# Nanobody mutations against a bacterial tautomerase family protein

Target, a bacterial tautomerase family protein: MPTAAIEIRRKYSREEETALIDAVQAAMIAALKVPHCTTMIRLFVHEPHRFVGPPDKGDQYTLVSIDCFIGRSVETKRALYQAIVQNLGLCGVPADHIKVVMREAPRENWAIRGGIPASDVALEYDVNI

Starting nanobody: EVQLVESGGRLVRTGGSLRLSCAASGDIDSIFSMGWFRQAPGKEREVVAEILWTGDFTWHADFVKGRFTISRDNAKNTVYLQMNSLKPEDTAVYYCAAIPKAGGYGAKPHWGQGTQVTVSS

Predicted starting complex, target first:
């Protein structure tokens, strides 16, 4: 159930927006070793006054917030962060303009299939990697 | 629009092998990944394997790990599912799916029509 939110303050074209979303989704499925159907990516475009980044960063400053189950190793997290930065870099986002925040929670903190805790459902992938 | 043509499903004995093919045509530049799914009678469709359209990442469900392998031939715009050590519980209709790149309104997976795999005792 990994999910990501991409928050930006620059207006991109539709094609550029889809490239950002695809970049993060590809990083997540490869690093977390999950199929695409278990991921969700959301894009939020802010007016610049509503997204204030660090003073020394420009309008390409990008926040990626990831929610996932507890259980991934530090090595997996490193690979994920690097994959996100690398993939967004191919979209033209400078590496020093990307912040990634990961939030982990136990499986019972997700509800799926109409309100069933994810702890009650068999997963199609291995969380402890 | 993307069109998908599956082939290769048939009756095989337990322990046998089979290779499924899925040829993609049309707007193939819109593809993010390709996958194989299966649906047995009375069950929900489930993901079997997935491959990124570009790059080297593949994923396989645990219930087929070590037995099934997804692969891609970019020159033919075709993905394959090599199925080894088949069991009766692998009996299902197998669907190829093309997962579109994130994009505008209405982007959803494109499905093939399915190919029947039957594994006899």
């Amino acid at each position: 159930m990994p999910t990501a939110a991409i928050e930006i303050r620059r207006k991109y074209s539709r094609e550029e927006e889809t490239a950002l979303i695809d970049a993060v989704q590809a990083a997540m499925i490869a690093a977390l070793k999950v199929p695409h159907c278990t991921t969700m990516i959301r894009l939020f475009v802010h007016e610049p006054h509503r997204f204030v980044g660090p003073p020394d960063k420009g309008d390409q400053y990008t926040l990626v917030s990831i929610d996932c189950f507890i259980g991934r190793s530090v090595e997996t997290k490193r690979a994920l962060y690097q994959a996100i930065v690398q993939n967004l870099g191919l979209c033209g986002v400078p590496a020093d303009h990307i912040k990634v925040v990961m939030r982990e929670a136990p499986r019972e903190n997700w509800a799926i299939r109409g309100g069933i805790p994810a702890s009650d459902v068999a997963l199609e992938y291995d969380v402890n990697i | 629009e993307v069109q998908l043509v599956e082939s290769g499903g048939r009756l095989v004995r337990t322990g046998g092998s089979l290779r499924l093919s899925c040829a993609a045509s049309g707007d193939i530049d819109s593809i993010f990944s390709m996958g194989w799914f299966r649906q047995a009678p009375g069950k929900e469709r489930e993901v079997v394997a997935e491959i990124l359209w570009t790059g080297d990442f593949t994923w396989h469900a645990d219930f087929v790990k070590g037995r099934f392998t997804i692969s891609r031939d970019n020159a033919k715009n075709t993905v394959y599912l090599q199925m080894n050590s088949l069991k009766p519980e692998d009996t299902a209709v197998y669907y190829c799916a093309a997962i579109p790149k994130a994009g505008g309104y209405g982007a959803k997976p494109h499905w093939g029509q399915g190919t029947q795999v039957t594994v006899s005792s």

The site spans a target helix, including Thr18 through Ala30, and the following stretch from Lys33 to His36. All three of the nanobody's binding loops, CDR1 to CDR3, touch it. Residues are numbered sequentially along each chain, not by an antibody scheme.

Every structure and effect described here is computed, and none is measured. Each round mutates the baseline, the best nanobody so far.

## 1. Ala102Ile

Ala102 in CDR3 rests against target Thr18 and Ile21, and its backbone hydrogen-bonds to Thr18 and Asp22. What does Ala102Ile do?

Result: Predicted affinity is lower, so alanine stays. The variant has no reliable binding pose; a branched side chain may be too bulky this close to the helix.

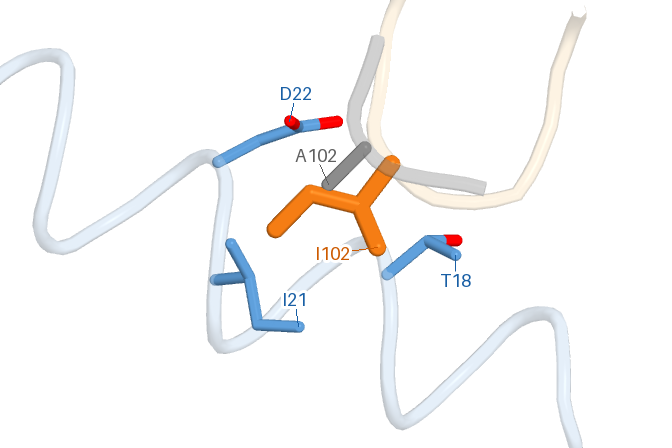
Ala102Ile is overlaid on the baseline pose, with the old side chain gray, the new one orange, and target Thr18, Ile21 and Asp22 blue. Only one of the repeated predictions is pictured each time, with dashes for its possible hydrogen bonds; some don't hold up in repeat predictions, and the text doesn't count them.

## 2. Phe32Leu

Phe32 in CDR1 lies across target Asp22, Gln25, Ala26 and Ile29. How does Phe32Leu fare?

Result: It scores below the baseline and cannot be placed with confidence. Leucine, though hydrophobic, probably covers less helix than the ring.

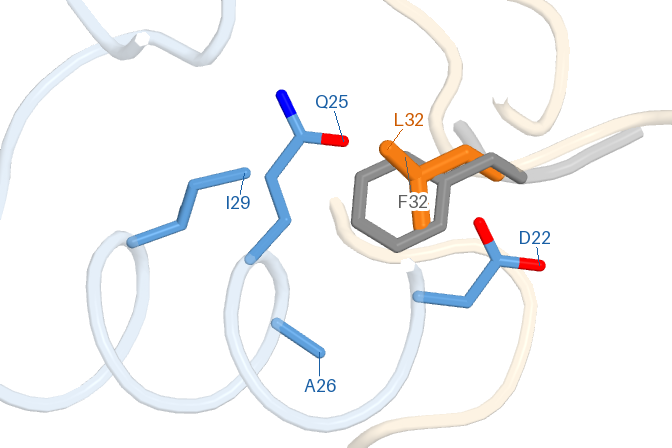
Phe32Leu beside target Asp22, Gln25, Ala26 and Ile29.

## 3. Phe32Lys

The same ring touches both acidic Asp22 and nonpolar Ile29 on the target. What about Phe32Lys?

Result: This is a poorer predicted binder with an uncertain pose, so phenylalanine remains. A flexible, charged chain seems a weak substitute for a flat nonpolar surface.

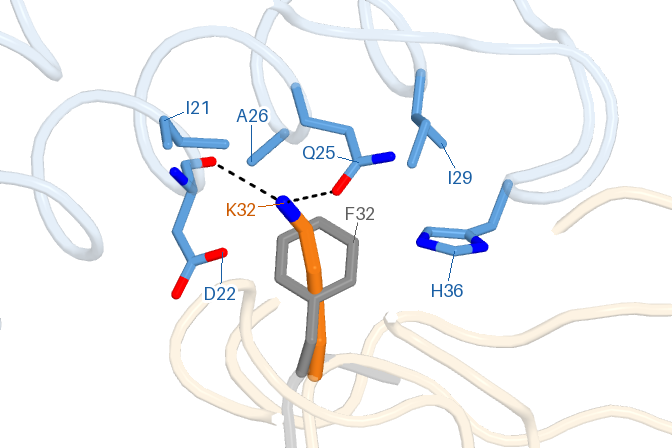
Phe32Lys with target Ile21, Asp22, Gln25, Ala26, Ile29 and His36.

## 4. Ser33Val

Ser33 in CDR1 only grazes target His36. What follows from Ser33Val?

Result: It scores far above the baseline and is carried forward. Valine still only brushes His36, while binder Glu50 gains contact with target Pro35 and binder Trp59 stops packing against target Lys33. These shifts do not readily explain so large a gain.

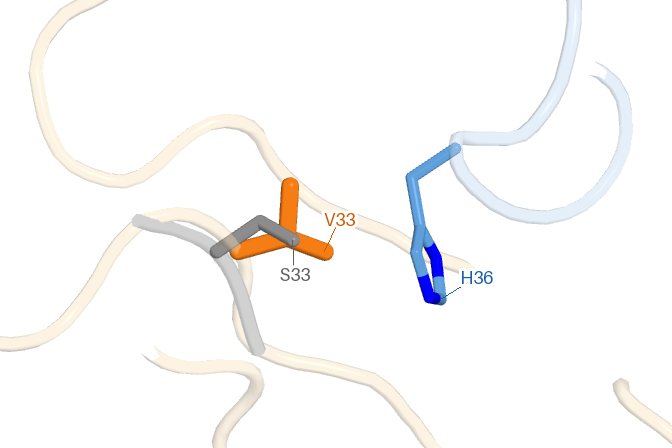
Ser33Val near target His36.

## 5. Phe57Tyr

Phe57 in CDR2 sits against target Ile29, Ala30 and Lys33. How does Phe57Tyr compare?

Result: The mutation is predicted to be neutral and is not kept. Tyrosine retains those contacts and hydrogen-bonds to the target backbone at Ile29 and Val34, perhaps just repaying the cost of taking its hydroxyl out of water.

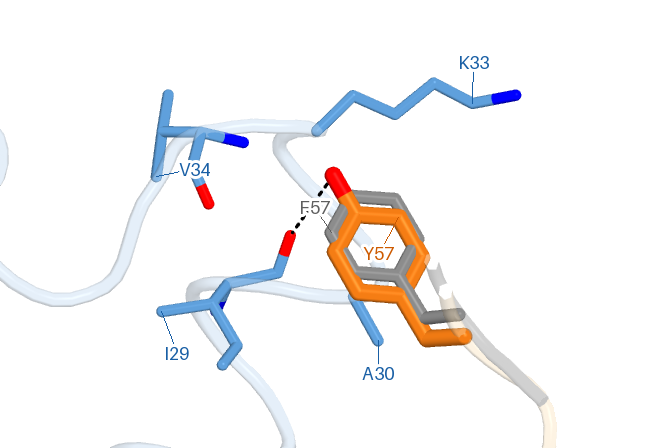
Phe57Tyr with target Ile29, Ala30, Lys33 and Val34.

## 6. Ala107Gly

Ala107 in CDR3 makes no lasting contact with the target. What is the effect of Ala107Gly?

Result: It is predicted to boost binding and joins the baseline. Glycine has no consistent partner either, so contacts offer no explanation. Its backbone freedom might help the loop settle.

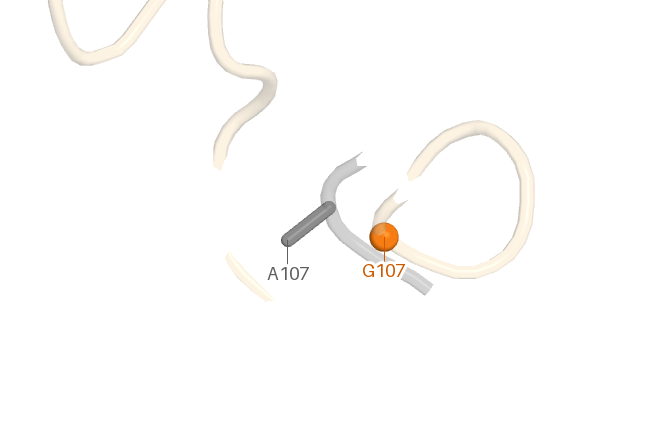
Ala107Gly, with no target residue near enough to draw.

## 7. Glu50Ser

Glu50 in CDR2 touches target Pro35 and His36, hydrogen-bonding to the histidine's backbone and side chain. What happens with Glu50Ser?

Result: Predicted affinity is far lower, and glutamate stays. No dependable pose emerges; serine is probably too short to make both bonds.

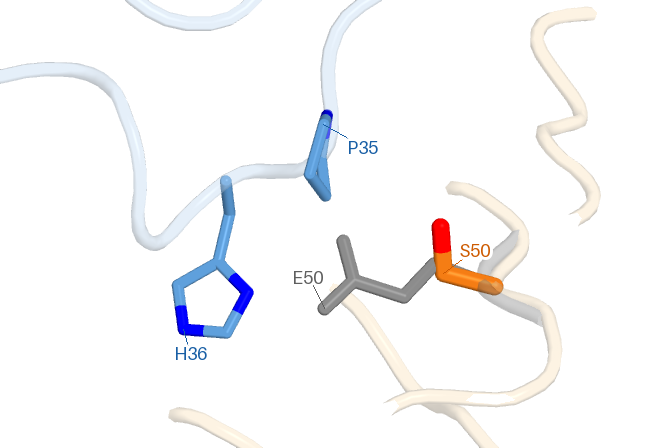
Glu50Ser overlaid on the baseline pose, with target Pro35 and His36.

## 8. Phe57Ala

The binder's Phe57 ring still meets target Ile29, Ala30 and Lys33. Where does Phe57Ala rank?

Result: It is a better predicted binder and becomes the baseline. Alanine touches only Ala30. Binder Trp59 gains a hydrogen bond to the backbone of target Glu124, while the backbone of binder Gly103 loses one to target Arg14. Removing the ring may let the nanobody seat itself differently.

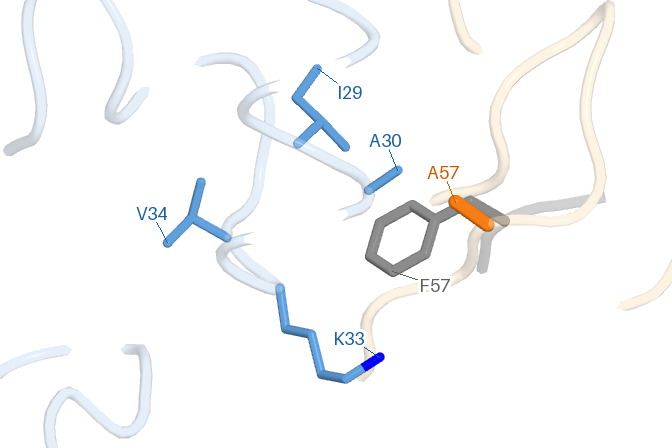
Phe57Ala beside target Ile29, Ala30, Lys33 and Val34.

## 9. Val33Ser

Binder Val33 now lightly touches target Ile29 and His36. What does the reversal Val33Ser do in this setting?

Result: It is predicted to be deleterious, so valine is retained. Serine has no persistent target contact, and binder Trp59 loses its bond to target Glu124. Together with round 4, this suggests that valine helps position neighboring residues.

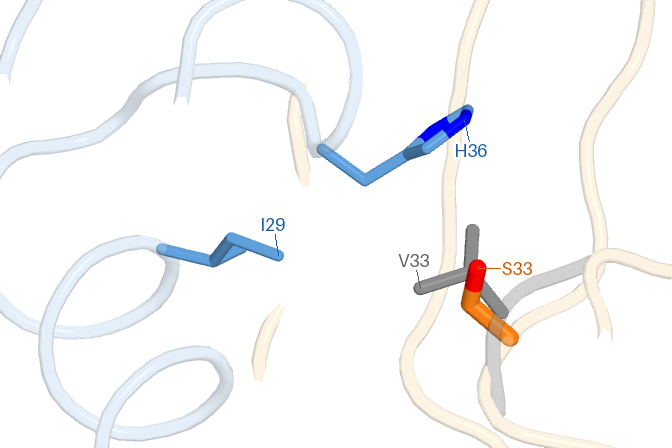
Val33Ser near target Ile29 and His36.

## 10. Ile99Leu

Ile99 in CDR3 leans on target His36. How does Ile99Leu, a swap between isomers, perform?

Result: The variant scores far below the baseline and is dropped. Leucine still touches His36, so the contacts leave this unexplained. Moving the branch away from the backbone may disturb local packing.

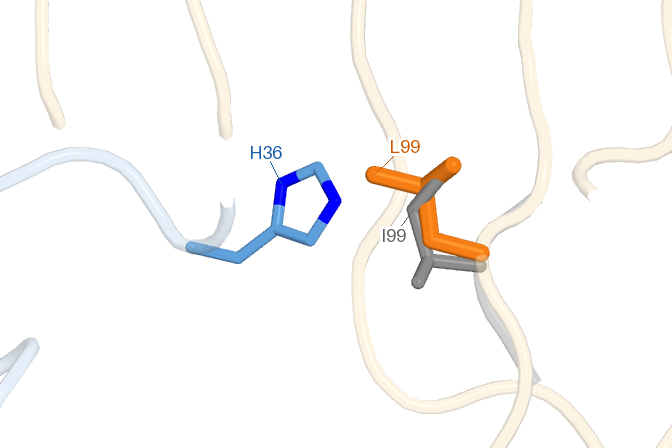
Ile99Leu against target His36.

## 11. Phe32Leu

Binder Phe32 continues to span target Asp22, Gln25, Ala26 and Ile29. How does Phe32Leu fare on the current baseline?

Result: Again it is predicted to diminish binding and is set aside. Leucine reaches only Gln25, although binder Leu52 picks up target Ala30. This supports the idea that the ring's breadth matters.

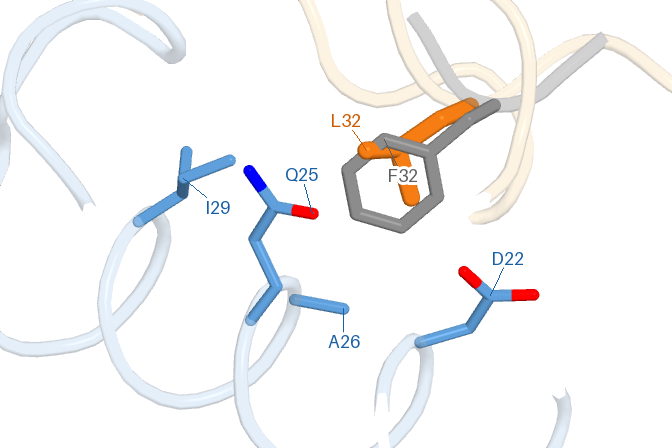
Phe32Leu with target Asp22, Gln25, Ala26 and Ile29.

## 12. Leu52Pro

Leu52 in CDR2 nestles against target Ala26 and Ile29. What comes of Leu52Pro?

Result: This is a far poorer predicted binder, so leucine stays. Proline makes no sustained target contact, and the bond from binder Trp59 to target Glu124 disappears. Lost hydrophobic packing and a distorted backbone could both contribute.

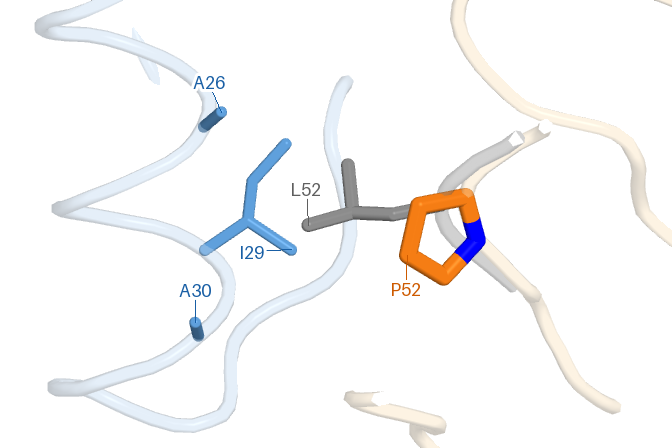
Leu52Pro near target Ala26, Ile29 and Ala30.

## 13. Trp59His

Trp59 in CDR2 contacts target Val34, Pro35 and Glu124, and hydrogen-bonds to the Glu124 backbone. What does Trp59His change?

Result: Predicted affinity is lower, and the baseline stands. Histidine keeps the hydrogen bond and the Val34 and Pro35 contacts, and binder Gly103 regains its bond to target Arg14. Packing against Glu124 is lost, suggesting that the smaller, more polar ring covers too little.

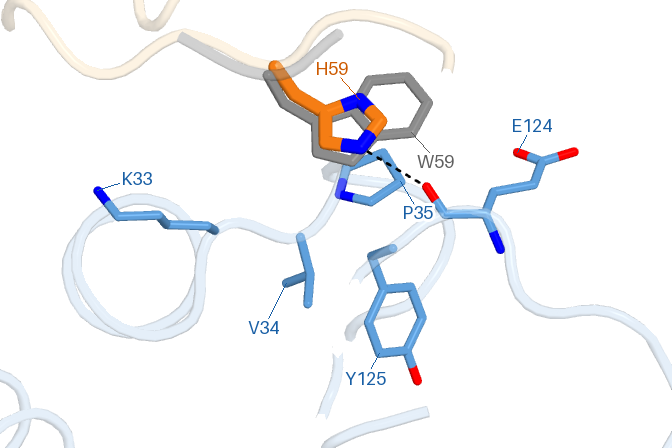
Trp59His with target Lys33, Val34, Pro35, Glu124 and Tyr125.

## 14. Trp59Phe

With binder Trp59 against target Val34, Pro35 and Glu124, how does Trp59Phe compare?

Result: It scores about level with the baseline and is not adopted. Phenylalanine loses the hydrogen bond but keeps the packing and adds target Lys33 and Tyr125. Binder Val47 meets target Pro35, while binder Asp62 touches Tyr125 and forms a backbone-to-backbone hydrogen bond with Glu124. These gains may offset the loss.

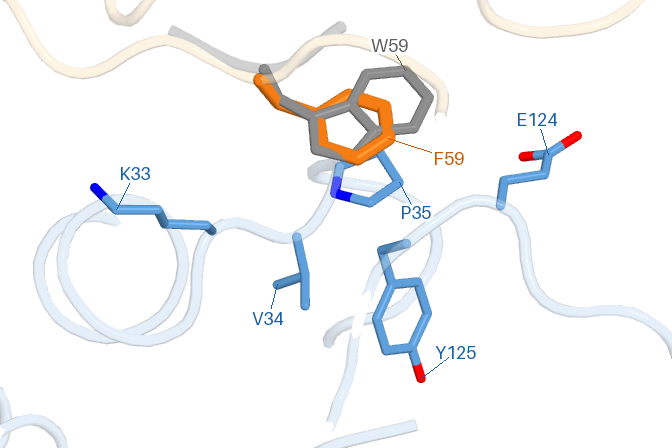
Trp59Phe among target Lys33, Val34, Pro35, Glu124 and Tyr125.

## 15. Ile99Val

Binder Ile99 has target His36 as its partner. What about Ile99Val?

Result: Predicted affinity is essentially unchanged, and isoleucine remains. Valine keeps the His36 contact. Like isoleucine and unlike leucine, it branches at the beta carbon, which may be the shape this position needs.

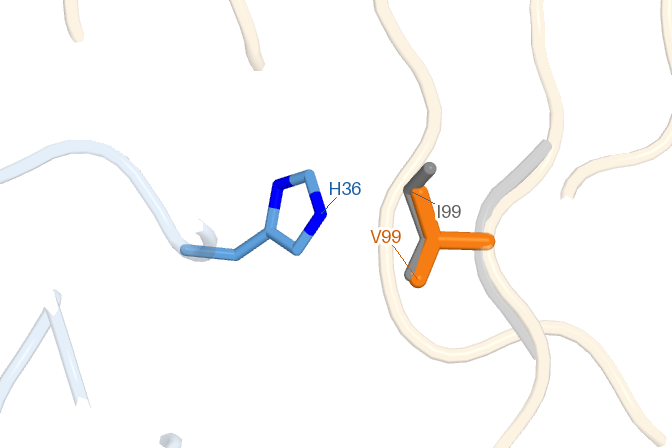
Ile99Val beside target His36.

## 16. Trp59Gln

Binder Trp59 lies against target Val34 and Pro35 while donating a hydrogen bond to target Glu124. What does Trp59Gln do?

Result: It is predicted to diminish binding sharply and is discarded. The pose is uncertain. Glutamine can also donate a hydrogen bond, so the missing ring is the likelier cause.

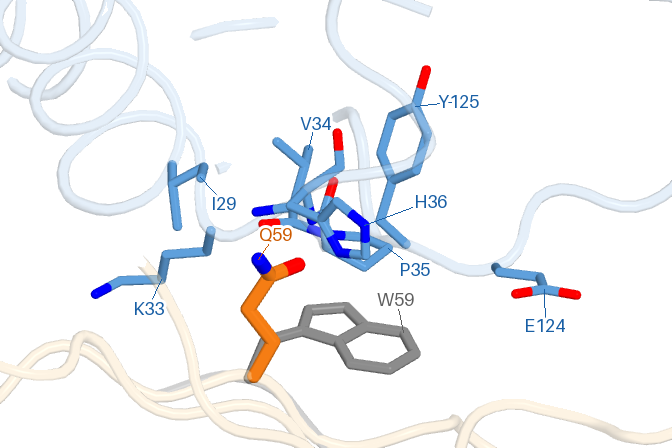
Trp59Gln overlaid on the baseline pose, with target residues including Val34, Pro35 and Glu124.

## The resulting design

The best design carries Ser33Val + Phe57Ala + Ala107Gly. It scores far above the start, and its interface is predicted with confidence.

Final nanobody: EVQLVESGGRLVRTGGSLRLSCAASGDIDSIFVMGWFRQAPGKEREVVAEILWTGDATWHADFVKGRFTISRDNAKNTVYLQMNSLKPEDTAVYYCAAIPKAGGYGGKPHWGQGTQVTVSS

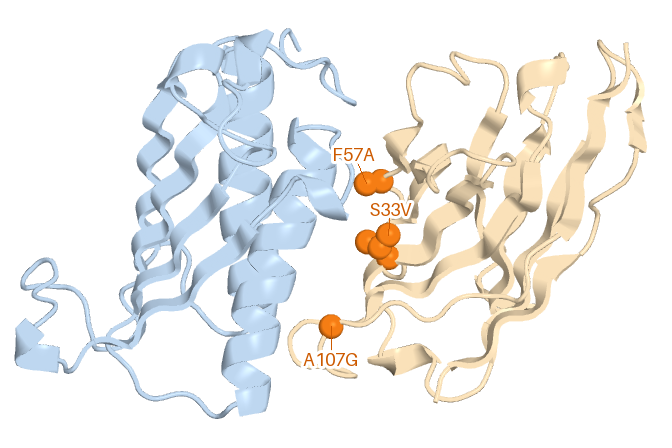
The final complex, with the target pale blue, the binder pale orange and the side chains that differ from the start as orange spheres.

## What does this target want from a binder?

Along the target helix, the predictions favor hydrophobic cover from binder Phe32 and Leu52, with a small Ala102 beside target Thr18 and Ile21. At target His36, they favor hydrogen bonds from binder Glu50 and a beta-branched isoleucine or valine at 99. Against target Val34, Pro35 and Glu124, binder position 59 does best with tryptophan or phenylalanine.

Around these main contacts, the predictions prefer binder Val33, Ala57 and Gly107, although they touch the target little or not at all. They disfavor leucine or lysine at 32, serine at 33 or 50, proline at 52, histidine or glutamine at 59, leucine at 99 and isoleucine at 102.